An arginine sits in a loop beside a largely helical face of a bacterial HEPN domain-containing protein, with a patch of aromatic and methionine side chains next door. This surface is the target, and the binder is a nanobody.

The target sequence is: MRDETVEWITQAEYDIDTAQAMFDAGRYIYSVFMSHLAIEKSLKAMVVEYLGEAPPKTHNLIYLLKLCKVELSDSQVRFIAQLNTAAVAIRYPDELKILIEQYPSSIAEKYLENAREVVKCLKQKAN

The starting nanobody is: QVQLVESGGGLVQPGGSLRLSCAASRSLSSFDFMGWYRQAPGKERESVASHADDEIPVYADSVKGRFTISRDNAKNTVYLQMNSLKPEDTAVYYCTTFSFRDRSASWGQGTQVTVSS

Folding the sequences together gives this model.
């Protein structure tokens, strides 16, 4: 792996750990948002490793996935699309009470588990 | 690039008190979440106390009534007041922050608290 790729993956793993910490504190929308950041950084790692270029300054996971052309399962691609939409919907506090009911622990746990597996999968593909 | 520096840990007898400080490298108003976590040797990290904007602080059941999270915006510092300390409170205590705007979280390096009879 390139040194820059290793740095992106390290930060993605740090973000997964933070997502777990937010989940453990009962802060489910924060956990979902950190899960998005982790996948964003792991996809940016794939752009650096496979294309040899600085990744674009975007938060769009589908754009990054298409750019790096990494193959993931259909279920993982659908998950990434769901997460991409969820992260856009998570807003500063004037929407917080509405969003809390949409992200109970069972849903946030699914997002966290799926994000952990995607980050692991992408890390293995960078090797 | 938020830097967090914890201090105030140390050795204390059961029933004693400590105040932990977490100095942030920028204004606390820029964070959406601030929290204290702890990890004892051989155990998983656990949430201790946290505060998100527009919310009442949340505490772990094991520390309710004994610990208080607070802040001093002028000093960019988050505090954890720990009273009635018990040996099971022995751990490394970590401060963390998160900002939606910056899309980043930060963790301090931790400060050791040891409660020993």

Residues are numbered sequentially along each chain, not by an antibody scheme. Every structure and every verdict on binding here comes from prediction, not measurement.

At the start, that arginine, Arg27, meets the nanobody's Phe33, Ser50 and Glu55. The neighboring patch of target Met22, Tyr30, Phe33 and Met34 lies under phenylalanines from CDR1 and CDR3 (each chain has a Phe33 of its own). Framework residues cover the target helix from Tyr14 to Ala25. Each candidate is compared with the template, the best design so far.

## Candidate 1: D53R

Asp53, in the nanobody's CDR2, has no lasting contact with the target. Replacing it with arginine is expected to help greatly, and D53R enters the template.

Arg53 only grazes target Tyr30, Ile90, Pro93 and Leu96. Elsewhere, binder Ala52 now rests against target Arg27, and binder Phe100 against target Arg91. The benefit may come from how the loops settle or from the change in charge, since the arginine itself makes no salt bridge to the target.

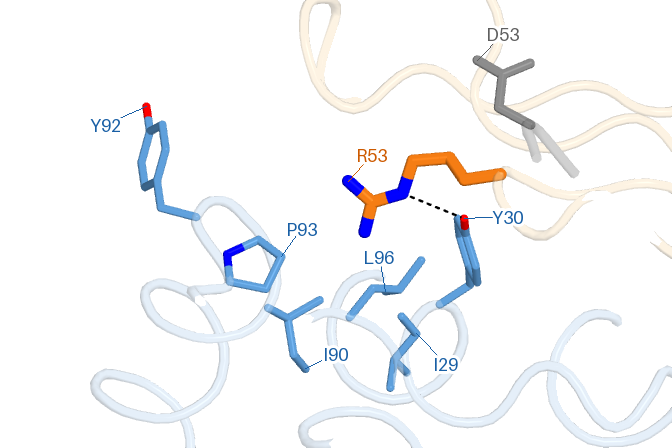
D53R, with the old side chain in gray, the new one in orange, and target residues including Tyr30, Ile90, Pro93 and Leu96 in blue. In every panel, a dashed line is a polar contact in that particular model; the text counts only contacts that most of the models share.

## Candidate 2: S50Y and R53T

In CDR2, Ser50 hydrogen-bonds to target Arg27, while Arg53 skims the surface near target Pro93. Changing them to tyrosine and threonine is expected to hurt badly, so the template stands.

The prediction yields no reliable binding pose. A tyrosine ring could crowd Arg27 where a small serine fits, but the loss of Arg53 may matter as well.

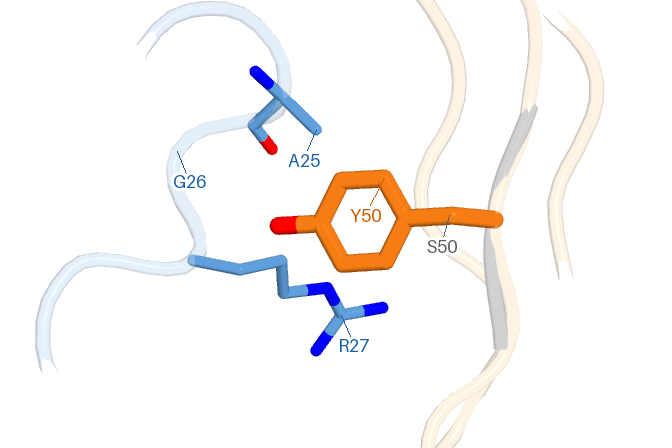
S50Y, laid onto the earlier design's pose, beside target Ala25, Gly26 and Arg27.

## Candidate 3: A52L and R103M

CDR2's Ala52 lies against target Arg27 and Tyr30. CDR3's Arg103 runs along target Leu37 and His59, hydrogen-bonding to the histidine and forming a salt bridge with Glu40. Together, leucine at 52 and methionine at 103 are expected to hurt severely, and neither is kept.

The nanobody can no longer be placed with confidence. Leucine adds bulk, while methionine keeps a long chain but drops the charge, and either could be responsible.

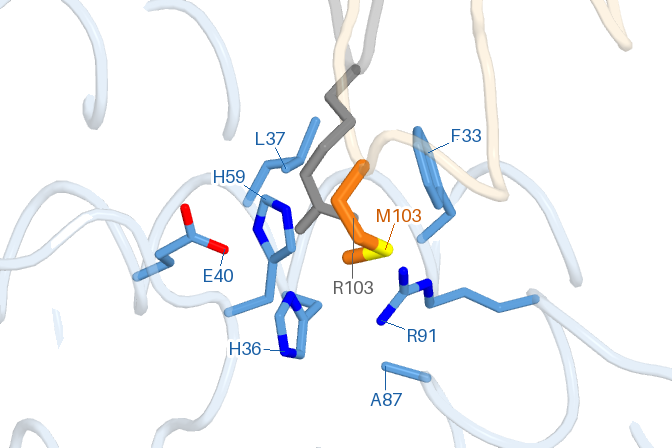
R103M among target residues including Leu37, Glu40 and His59.

## Candidate 4: R103L

Here the only mutation turns Arg103, the partner of target Glu40 and His59, into leucine. It is expected to hurt a great deal, and the arginine stays.

Again no dependable pose emerges. Leucine offers hydrophobic surface but neither a salt bridge nor a side-chain hydrogen bond, which suggests that this site depends on arginine's reach and charged tip.

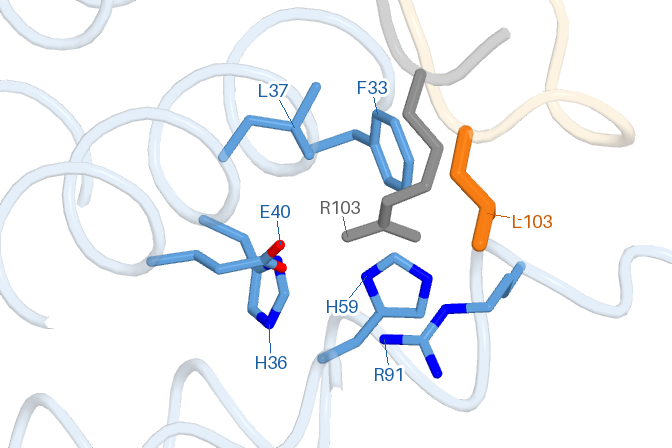
R103L with target Phe33, His36, Leu37, Glu40, His59 and Arg91.

## Candidate 5: R53F

Binder Arg53, in light contact with target Tyr30, Ile90, Pro93 and Leu96, becomes phenylalanine. The swap is expected to hurt sharply and is dropped.

The ring merely brushes Tyr30 and Leu96, gaining no real packing from its hydrophobic neighbors. Arginine outranks both aspartate and phenylalanine here, perhaps through its positive charge, though the contacts do not explain so large a gap.

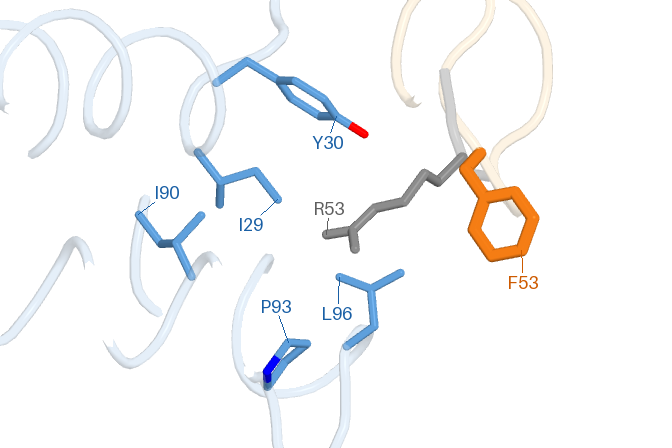
R53F near target Ile29, Tyr30, Ile90, Pro93 and Leu96.

## Candidate 6: D54E and A105S

Asp54 in CDR2 just reaches target Leu96, and Ala105 in CDR3 sits against target Thr18. Lengthening the first to glutamate and adding a hydroxyl to the second is expected to hurt considerably. The template is unchanged.

Glu54 now packs against Leu96 and Ser105 adds a hydrogen bond to Thr18, but binder Phe33 loses touch with target Tyr30. Shielding polar groups from water may cost more than the new contacts return, although the two mutations cannot be judged separately.

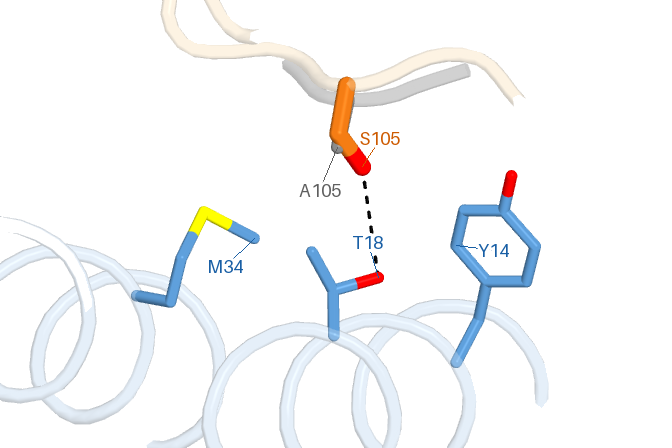
A105S beside target Tyr14, Thr18 and Met34.

## Candidate 7: A52L and F98L

Leucine replaces both Ala52, next to target Arg27 and Tyr30, and CDR3's Phe98, which covers target Met22, Tyr30, Phe33 and Met34. This pair is expected to hurt heavily and is set aside.

There is no trustworthy pose to inspect. Leucine might overfill one space or underfill the other. Both candidates carrying A52L have fared poorly, but neither isolates it.

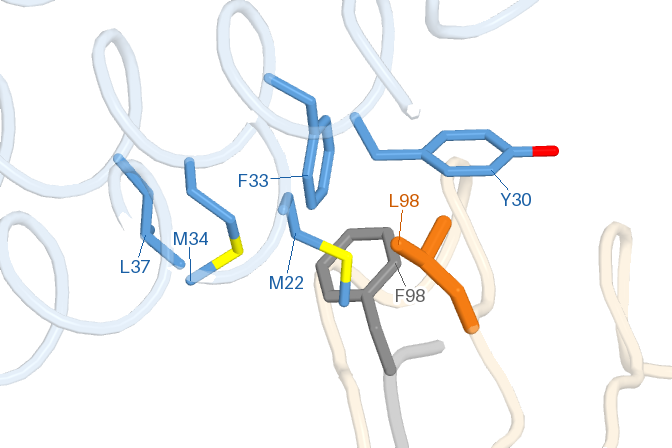
F98L against target Met22, Tyr30, Phe33, Met34 and Leu37.

## Candidate 8: V58K

Val58 in CDR2 leans on target Arg27. A lysine in its place is expected to help, and V58K joins D53R in the template.

Lys58 still packs against Arg27 and also hydrogen-bonds to the backbone of target Gly26. That bond plausibly outweighs having two positive charges close together. Binder Phe100 loses its contact with target Arg91, which therefore seems dispensable.

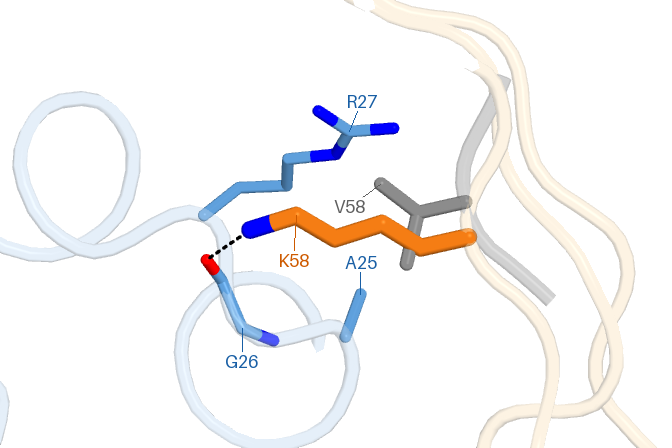
V58K alongside target Ala25, Gly26 and Arg27.

## Candidate 9: F33L

The nanobody's Phe33, in CDR1, spans target Met22, Ala25, Arg27 and Tyr30. Trimming it to leucine is expected to hurt, so the ring remains.

Leu33 holds on to Arg27 and Tyr30 but misses Met22 and Ala25. Framework residues Tyr37 and Arg45 also lose hydrogen bonds to the target backbone, despite some new packing elsewhere. The broader ring probably helps seat the nanobody against the helix.

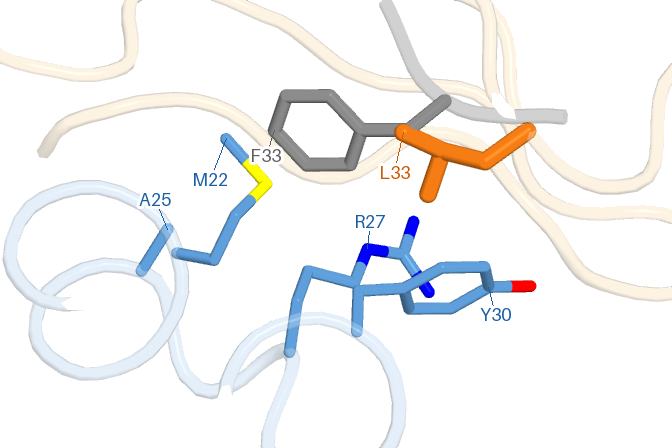
Binder mutation F33L with target Met22, Ala25, Arg27 and Tyr30.

## Candidate 10: A52V and D102E

Binder Ala52 touches target Arg27 and Tyr30, whereas Asp102 in CDR3 has no consistent target partner. Enlarging them to valine and glutamate is expected to hurt, and neither is carried forward.

Val52 keeps the same neighbors and Glu102 still finds none, but the backbone hydrogen bond from binder Ile56 to Arg27 disappears. A branched side chain at 52 may nudge CDR2 out of position. That would fit the A52L results, though a role for D102E cannot be excluded.

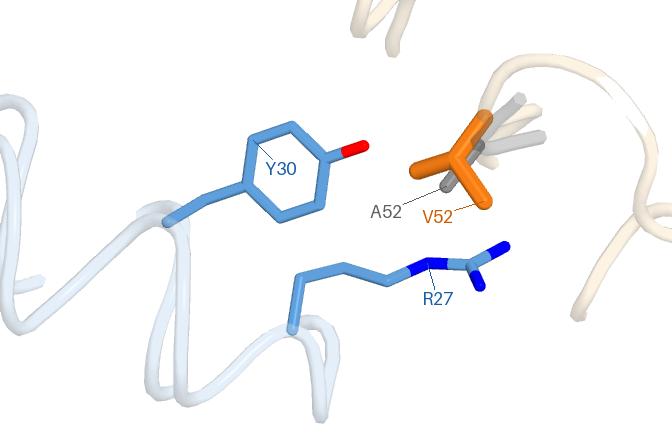
A52V next to target Arg27 and Tyr30.

## Candidate 11: I56P and P57T

In CDR2, Ile56 hydrogen-bonds to target Arg27 through its backbone, and Pro57 makes glancing contact with the same residue. These mutations move the proline back one place and leave threonine at 57. They are expected to help, and the template takes both.

Pro56 preserves the hydrogen bond and Thr57 remains peripheral, so the contacts do not account for the gain. Because proline restricts backbone motion, its new position may favor a loop shape that suits Arg27.

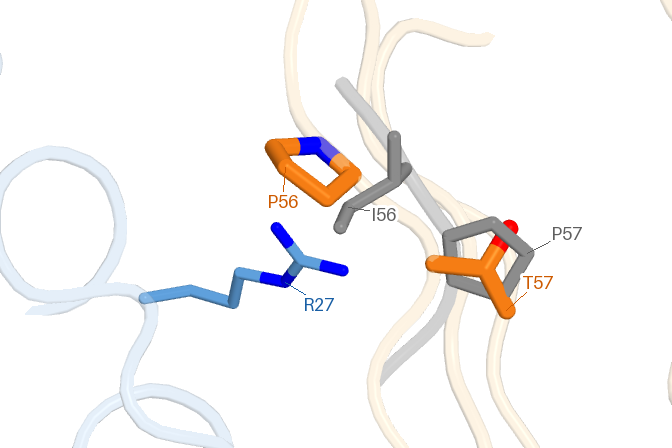
I56P and P57T beside target Arg27.

## Candidate 12: R103Y and A105V

In this template, binder Arg103 contacts target Phe33, Leu37 and His59 and pairs with Glu40. Binder Ala105 rests on target Thr18, with a backbone hydrogen bond to Tyr14. Tyrosine and valine at these positions are expected to hurt greatly, and both are discarded.

Tyr103 packs broadly, reaching target His36 and Arg91, yet lacks the polar links to Glu40 and His59. Val105 shifts to target Met34, and framework Arg45 loses its salt bridge with target Asp17. As with R103L, hydrophobic surface seems a poor substitute for charge, though valine may share the blame.

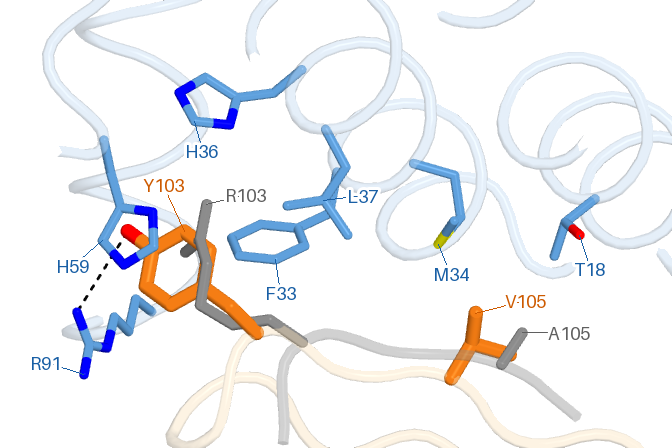
R103Y and A105V with target residues including Thr18, Met34, Leu37 and His59.

## Candidate 13: F98W

Binder Phe98, set among target Met22, Tyr30, Phe33 and Met34, grows into tryptophan. The larger ring is expected to hurt, so the template keeps phenylalanine.

Trp98 picks up target Leu37 but gives up Met22. It apparently has to sit differently in the patch, suggesting that shape counts for more than added surface.

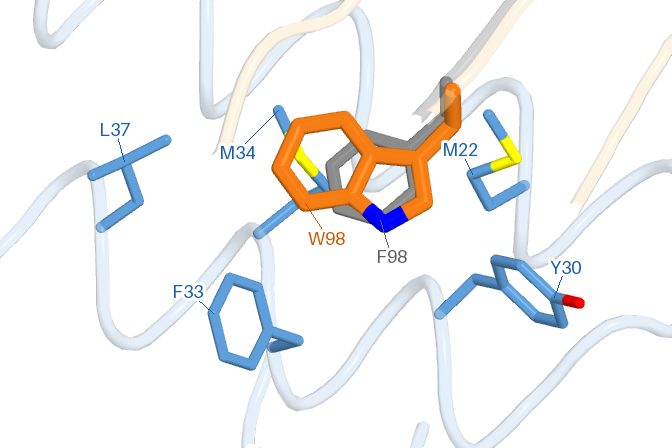
F98W amid target Met22, Tyr30, Phe33, Met34 and Leu37.

## Candidate 14: D32A and F100E

CDR1's Asp32 packs against target Tyr30 and bonds to it through the backbone. CDR3's Phe100 covers target Tyr30, Phe33 and Ile90. Substituting alanine and glutamate, respectively, is expected to hurt, and the template stays as it is.

Ala32 retains the packing without the hydrogen bond, and Glu100 reaches only target Phe33. Binder Phe33 and Ala52 also part from Tyr30. A charge on this hydrophobic patch is a likely cause, but D32A could contribute.

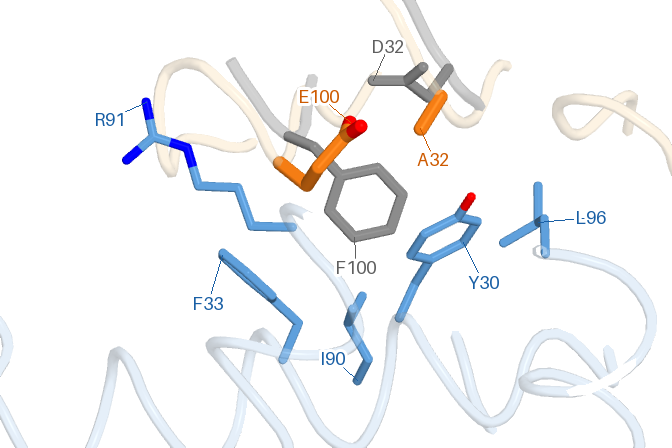
F100E and D32A near target residues including Tyr30, Phe33 and Ile90.

## Candidate 15: F33Y and F100L

Binder Phe33, on target Met22, Arg27 and Tyr30, becomes tyrosine. Binder Phe100, on target Tyr30, Phe33 and Ile90, becomes leucine. The combination is expected to make little difference and is not adopted.

Tyr33 lets go of Tyr30 and Leu100 of Ile90. Other losses include the salt bridge from binder Arg103 to target Glu40, while binder Ala105 gains target Met34. Keeping a ring at 33 and a hydrophobic group at 100 may be enough, and Arg103 seems to offer more than its salt bridge alone.

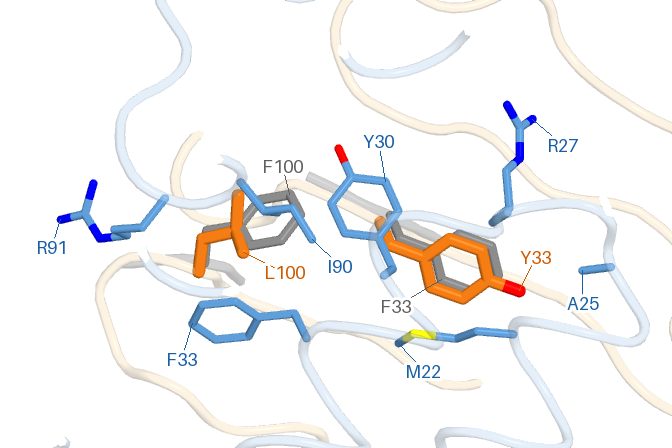
F100L and F33Y with target residues including Met22, Arg27, Tyr30, Phe33 and Ile90.

## Candidate 16: S106T

Ser106 in CDR3 lightly brushes target Tyr14. With threonine there, binding is expected to stay about the same, and the template keeps serine.

Thr106 makes the same faint contact, so its extra methyl group probably has little to act on.

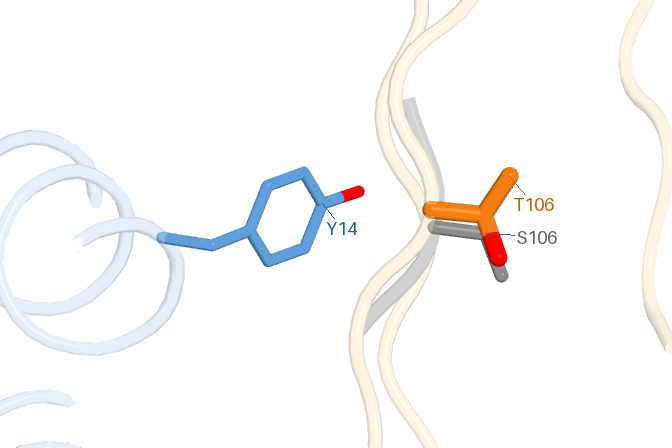
S106T beside target Tyr14.

## What this target wants

The best design overall is candidate 11, which carries D53R, I56P, P57T and V58K. Together these CDR2 mutations are expected to help greatly relative to the start.

Its sequence is: QVQLVESGGGLVQPGGSLRLSCAASRSLSSFDFMGWYRQAPGKERESVASHARDEPTKYADSVKGRFTISRDNAKNTVYLQMNSLKPEDTAVYYCTTFSFRDRSASWGQGTQVTVSS

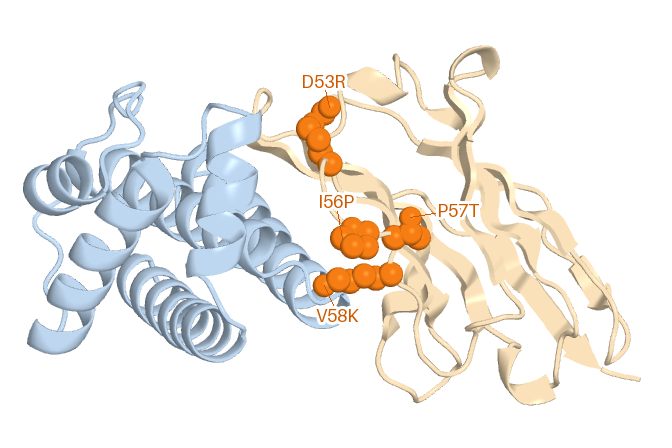
The whole final complex, with the target in pale blue, the binder in pale orange, and side chains that differ from the start as orange spheres.

The predictions favor a CDR2 fitted closely around target Arg27, with Ser50 and the Pro56 backbone supplying hydrogen bonds, Glu55 the opposite charge, and Lys58 a link to target Gly26. They prefer arginine at 53 and the pairing of Pro56 with Thr57. Small residues look safest at 50 and 52, although larger ones appear only alongside other mutations.

Over the patch around target Tyr30, they favor an aromatic ring at binder position 33, phenylalanine at 98 and a hydrophobic side chain at 100. Position 103 does best with arginine, facing target Glu40 and His59. Ala105 and the framework's Tyr37, Arg45, Ser47 and Trp107 line the target's Tyr14 to Ala25 helix, though those framework positions go untested.

The changes to avoid, by these predictions, are replacing either Arg53 or Arg103 with a hydrophobic residue, shrinking the ring at 33 and enlarging the one at 98. Extra bulk at 105 and a charge at 100 also look risky.